# Reading the Surface of an RnfH Family Protein with a Minibinder

A loop leucine stands out on the target, an RnfH family protein from Undibacterium: the starting minibinder both packs against it and hydrogen-bonds to its backbone. Every structure and binding outcome described here is a computed prediction rather than a measurement.

Target sequence: MDKQFMQRIKIELCYALPNASPVLIPLLVESGTKPQQVMAYLSAPQLNDVQSLLQNHSVWAVFGKKKNADYCLLEGDRLELCRPLIADPMSARRLRAKREHKSGKM

Starting binder: DEEDDFDDEYPLVPIEARALDYIRKAGDDRALKRRALRRIKRLYRKVVELEREDPGDEDYRTAKRNLKAKIERLEEELR

Here is the predicted structure of the unmutated complex.
Amino acid sequence: MDKQFMQRIKIELCYALPNASPVLIPLLVESGTKPQQVMAYLSAPQLNDVQSLLQNHSVWAVFGKKKNADYCLLEGDRLELCRPLIADPMSARRLRAKREHKSGKM
Amino acid sequence: DEEDDFDDEYPLVPIEARALDYIRKAGDDRALKRRALRRIKRLYRKVVELEREDPGDEDYRTAKRNLKAKIERLEEELR
């Protein structure tokens, strides 16, 4: 334990698969870890869940506020993987068009 | 940490996570359970308001169901 508080921080990862309750996963990660790098700390089933959500346009947030890819996690952060919410008809049309393109029907 | 402010585009997972956090912090303390109940009801109403702007999306129905189950459990524990 020769570099005790400089190398590790405690965070929580939160995500929910479609139609499921959210899960909270406590993690001990290296200081300076960025959101996507958290994936290296996950079990295979957890990693599959997170990869699926990212493929469906989920974004990283901390305590409900979107964070960019360069954000460095802090002790006590709750890192959340958030599905897009459609707040108006124009946003819904854009997301529907993206889903059809993703499926290869175009 | 106690803010009700959420990113407008991506609120549902953070809303549900906050409800879980309120329950966890309340533990067996009846006063904290009453406070958690009040706050989770506010979160439920926020989801209903968001749903009005985008009705029919399954994600709202799932979040409402999960929050309502927590409300009902707290109400039973506080009887």
């Amino acid at each position: 334990m020769d570099k005790q508080f400089m190398q590790r921080i405690k965070i929580e990862l939160c995500y929910a698969l479609p139609n499921a309750s959210p899960v909270l996963i406590p993690l001990l990660v290296e200081s300076g870890t960025k959101p996507q790098q958290v994936m290296a700390y996950l079990s295979a089933p957890q990693l599959n869940d997170v990869q699926s959500l990212l493929q469906n346009h989920s974004v990283w947030a901390v305590f409900g506020k979107k964070k960019n890819a360069d954000y460095c996690l802090l002790e006590g952060d709750r890192l959340e993987l958030c599905r897009p919410l459609i707040a108006d008809p124009m946003s819904a049309r854009r997301l529907r068009a993206k889903r059809e393109h993703k499926s290869g029907k175009m | 940490d106690e803010e009700d402010d959420f990113d407008d585009e991506y609120p549902l997972v953070p809303i549900e996570a906050r409800a879980l956090d309120y329950i966890r912090k309340a533990g067996d303390d009846r006063a904290l359970k009453r406070r958690a109940l009040r706050r989770i009801k506010r979160l439920y109403r926020k989801v209903v308001e968001l749903e009005r702007e985008d009705p029919g999306d399954e994600d709202y129905r799932t979040a409402k169901r999960n929050l309502k189950a927590k409300i009902e459990r707290l109400e039973e524990e506080l009887r």

That leucine, target L85, meets binder P11, L12 and Y60 and pairs its backbone with binder E9. The binder's first helix runs past target C82, R78 and P22, while its third reaches target N19 and R83. All swaps are in the binder, and each variant is built on the running best, initially the starting design.

## Y10M+P14I

If the binder undergoes Y10M+P14I, its complex is predicted to form less readily. Loop residue Y10 originally lies against target V59, C82, R83 and P84, and P14, in the first helix, against target G64, E80 and C82. The variant has no reliable pose. Losing either ring may spoil the fit around target C82.

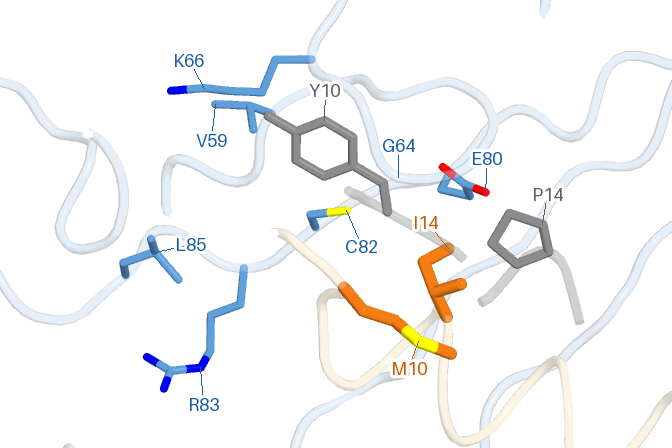
Y10M+P14I near target V59, G64, E80 and C82, with old side chains gray, new ones orange and target residues blue. Only one of the repeated predictions is pictured each time, with dashes for its possible hydrogen bonds; the discussion ignores those that don't recur across predictions.

## D7N+A17L

The modelled interaction between the target and the D7N+A17L variant suffers. Binder D7, in a loop, only grazes target G64 and K66, whereas A17, in the first helix, rests on target R78. Leucine may crowd that spot, but no dependable pose shows it.

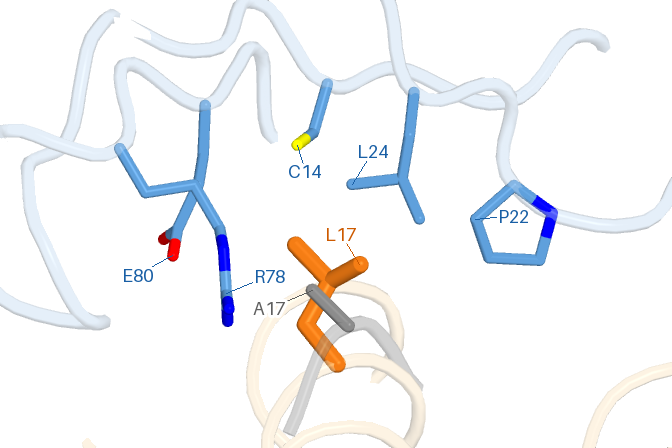
A17L with target C14, P22, L24, R78 and E80.

## D5Q+A17I

Relative to the running best, D5Q+A17I seems to disfavor complex formation in the prediction. Glutamine lacks the charge behind the salt bridge from loop residue D5 to target K65, and isoleucine adds branched bulk beside target R78. Either could be costly, and the variant's placement is uncertain.

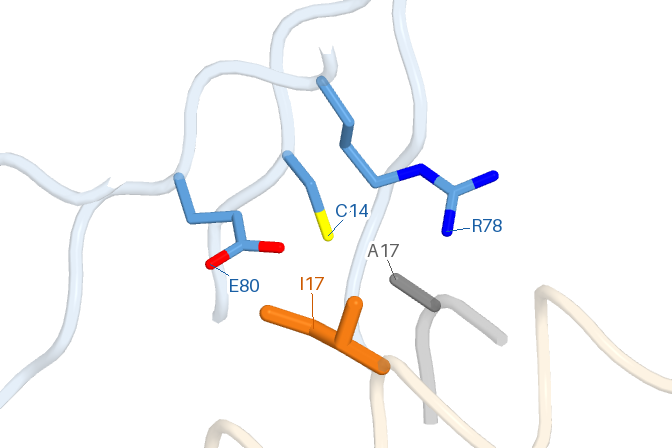
A17I with target C14, R78 and E80.

## A17Q+D59P

A17Q+D59P is expected to weaken binding. Proline gives up the salt bridge from D59 to target R83 and may distort the third helix; no trustworthy pose emerges. Leucine, isoleucine and glutamine at binder position 17 all accompany setbacks, suggesting limited room, although none is tested alone.

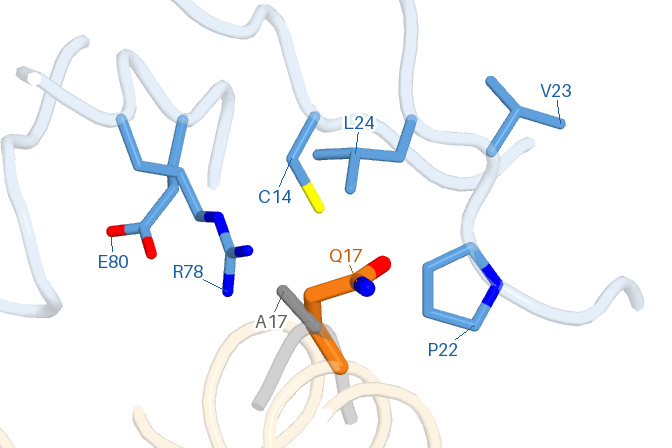
A17Q with target C14, P22, L24 and R78.

## P14V+E53R

If P14V+E53R is introduced, the predicted verdict for binding is impairment. E53, in the second helix, has no lasting target contact, so suspicion falls on the lost proline. Valine, like isoleucine, may fit poorly among target G64, E80 and C82, though the new contacts cannot be assigned.

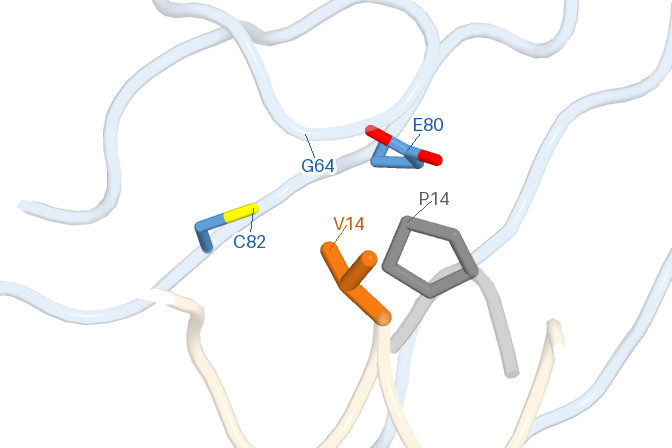
P14V with target G64, E80 and C82.

## L20H+R24F

With L20H+R24F, the complex is computed to form less readily. In the first helix, binder L20 touches target L24, and binder R24 pairs with target E12. The swaps make the former more polar and leave the latter uncharged, which may outweigh relieving repulsion from target R78. The pose is unresolved, and the starting design remains the running best.

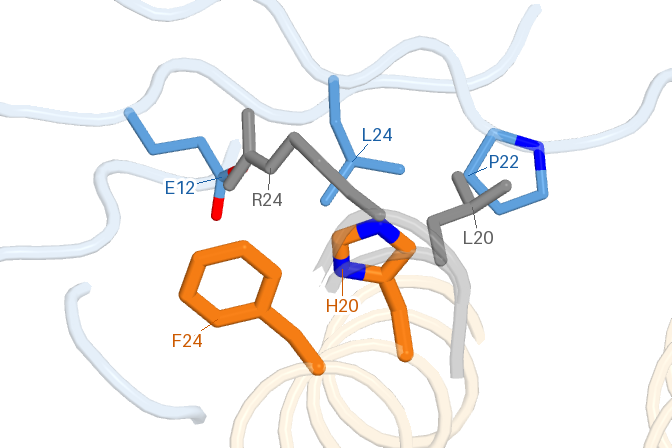
L20H+R24F with target E12, P22 and L24.

## Y10F+E58M

The predicted interaction with the Y10F+E58M variant is essentially unaffected. F10 keeps target V59 and C82 while trading target R83 and P84 for K66, suggesting that the hydroxyl is dispensable. Position 58, in the third helix, skims target N19 either way. Binder D5 exchanges its salt bridge to target K65 for a backbone hydrogen bond. Neither swap is kept.

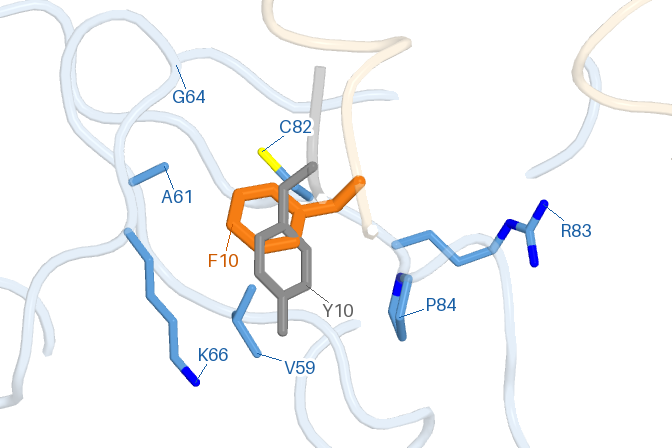
Y10F with target V59, K66, C82, R83 and P84.

## D8P+D54Y

Relative to the running best, D8P+D54Y seems to favor complex formation strongly in the model. Both positions lie in loops. D8 scarcely reaches target L85, whereas P8 settles against target L95. Position 54 shifts from target I86 to target S91 and L95, and binder D57 gains contact with target L85.

Rings plausibly suit this leucine-bearing surface better than carboxylates, which are costly to withdraw from water, and proline may also stiffen its loop. The contributions cannot be separated, and the pair becomes the running best.

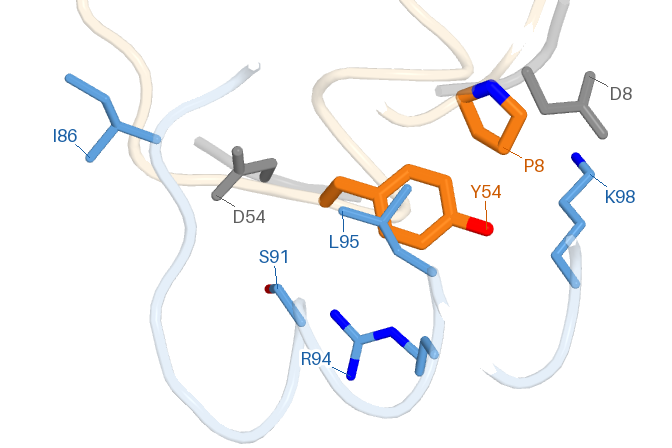
D8P+D54Y with target I86, S91 and L95.

## E9Y+D57N

E9Y+D57N is expected to leave binding about as it is. Y9 retains the backbone pairing with target L85 and replaces a salt bridge to target R99 with packing against target A92, L95 and R96, plus hydrogen bonds to the backbone there. Loop position 57 goes from touching target L85 to hydrogen-bonding with its backbone, while binder A17 leaves target C14. Gains and losses may cancel, and the variant is set aside.

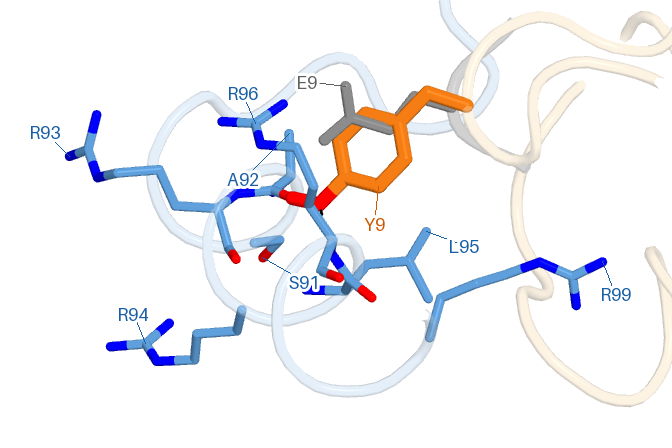
E9Y with target A92, L95, R96 and R99.

## F6E+Y54L

If F6E+Y54L is introduced, the computed verdict for binding is impairment. L54 gives up the tyrosine's contacts with target S91 and L95 and only brushes target L85. Loop position 6, previously without a stable partner, just reaches target G64. Binder V13 and D57 also lose target C14 and L85, respectively. The pattern suggests that the tyrosine's reach matters, though the added charge may contribute.

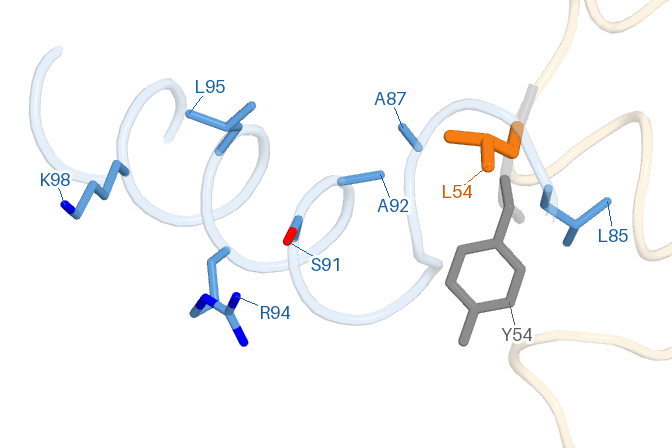
Y54L with target L85, S91 and L95.

## D57N+Y60I

If the binder undergoes D57N+Y60I, its complex is predicted to form more readily. N57 again hydrogen-bonds to the backbone of target L85; its amide can donate a hydrogen bond, as a carboxylate cannot. In the third helix, I60 preserves the tyrosine's contact with target L85, which binder Y54 now joins.

Since D57N brings no net gain alongside E9Y, the benefit may depend on the smaller, aliphatic I60 or on the combination. Both swaps enter the running best.

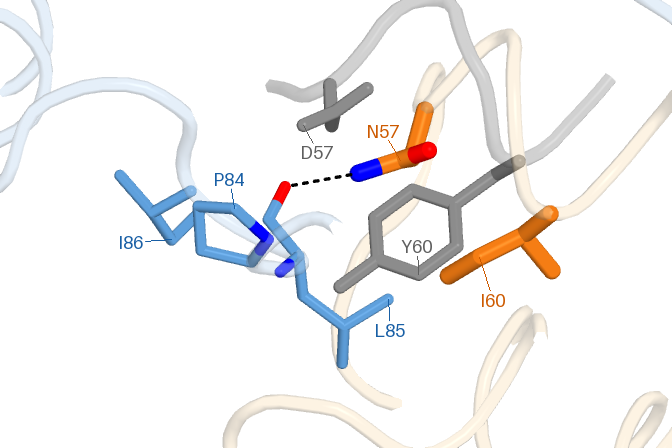
D57N+Y60I with target P84, L85 and I86.

## E16Q+R18W

The modelled interaction with the E16Q+R18W variant is largely unaffected. In the first helix, Q16 rests on target P22 as glutamate does. W18 replaces a positive charge near target R78 with packing against target F63 and R78, and binder residues 5 to 7 gain contacts with target G64 and K65. However, binder D21 loses its salt bridge to target R78, perhaps offsetting those gains. The running best stands.

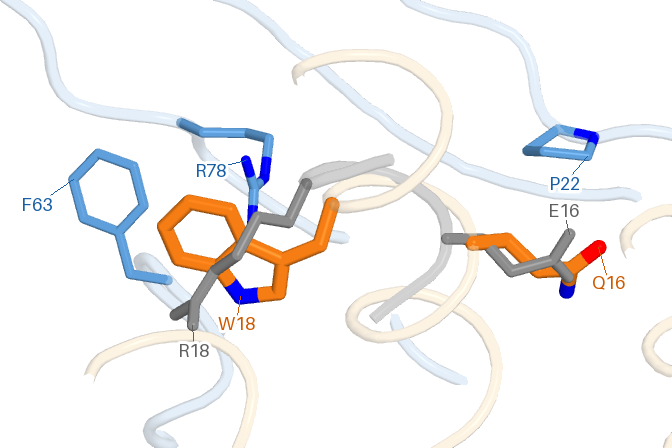
E16Q+R18W with target P22, F63 and R78.

## L20I+D59H

Relative to the running best, L20I+D59H is predicted to favor complex formation. Binder L20 now touches target P22, whereas I20 spans target P22 and L24. H59 gives up a salt bridge to target R83 and a hydrogen bond to the backbone of target N19, instead lying against target P18 and R83 and hydrogen-bonding to the latter.

Better packing at either position may explain the gain, even though binder V13 and A17 lose target C14. Both swaps are carried forward.

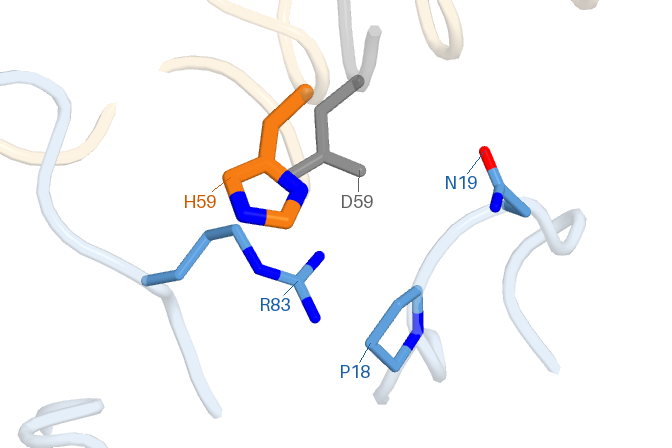
D59H with target P18, N19 and R83.

## I20W+T62L

I20W+T62L is expected to weaken binding. W20 adds target V23 to the isoleucine's partners. In the third helix, L62 touches target N19 and A20 but forfeits threonine's hydrogen bond to N19, while binder N66 gains one to target S21. The lost bond or the tryptophan's bulk may be responsible; the contacts alone do not settle it.

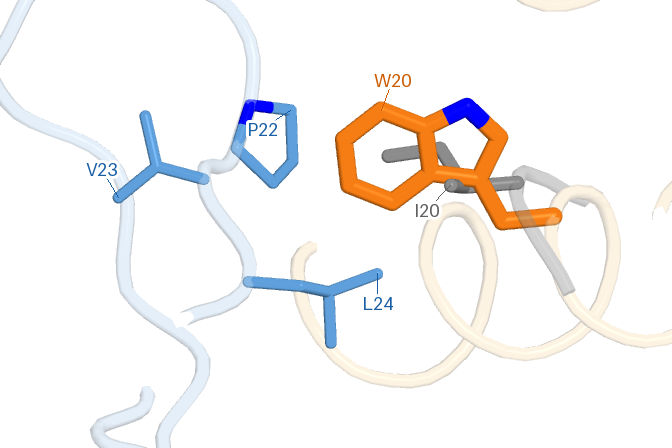
I20W with target P22, V23 and L24.

## E9K+K41R

If E9K+K41R is introduced, the predicted verdict for binding is no appreciable change. Binder position 9 holds target L85 through its backbone before and after, which probably explains its tolerance of both lysine and tyrosine. Position 41, in the second helix, has no persistent target contact either way. Neither swap is adopted.

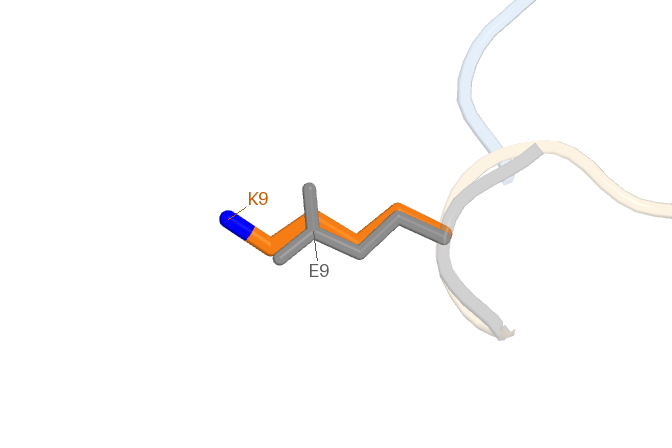
E9K, with no target residue near enough to draw.

## D7G+E16L

With D7G+E16L, the complex is predicted to form far less readily. G7 loses the aspartate's faint contacts with target G64 and K66, while L16 stays against target P22. Binder P14 parts from target E80, and binder R18 no longer sits near target R78. A looser loop or the loss of negative charge near a basic surface might matter, but these modest contact changes do not explain so large a setback.

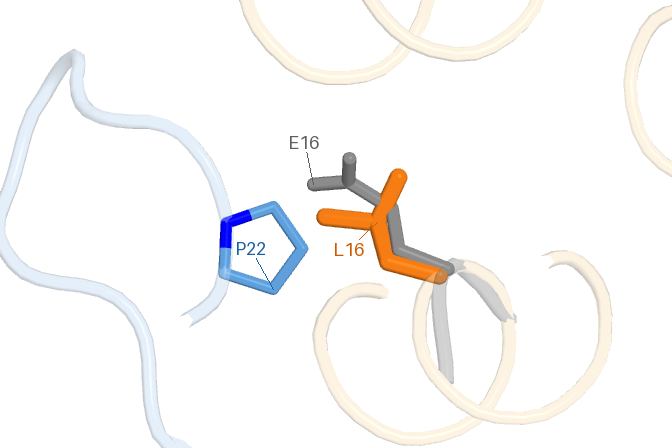
E16L with target P22, the old binder laid onto the new pose.

## D8P+L20I+D54Y+D57N+D59H+Y60I

The best design overall combines the retained swaps. It is predicted to bind far better than the starting design, with a confidently modelled interface.

Final binder: DEEDDFDPEYPLVPIEARAIDYIRKAGDDRALKRRALRRIKRLYRKVVELEREYPGNEHIRTAKRNLKAKIERLEEELR

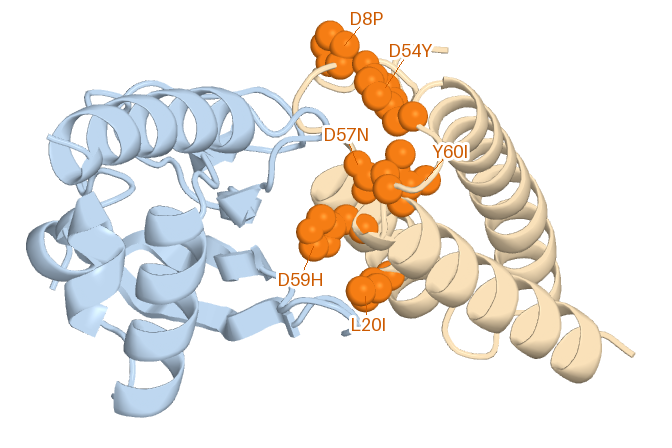
The whole final complex, with the target pale blue, the binder pale orange and side chains that differ from the start as orange spheres.

## What the target wants

The predictions favor surrounding target L85 with nonpolar surface from binder P11, L12, Y54 and I60, while N57 and the backbone of position 9 hydrogen-bond to its main chain. Y54 finishes against target L85 and I86, so its earlier contact with target L95 appears dispensable. Around target C82, the favored arrangement is an aromatic ring at binder position 10, with V13 and P14.

Elsewhere, the preferred design places small A17 against target R78, aliphatic I20 across target P22 and L24, and hydrogen-bonding H59 and T62 at target R83 and N19. Binder D5, D21 and R24 supply complementary charges for target K65, R78 and E12, respectively.

The predictions argue against enlarging binder A17, replacing P14 with a branched side chain, shortening Y54 to leucine, putting histidine or tryptophan at position 20 and, especially, combining D7G with E16L. Because every variant pairs its swaps, these preferences for single positions remain inferences.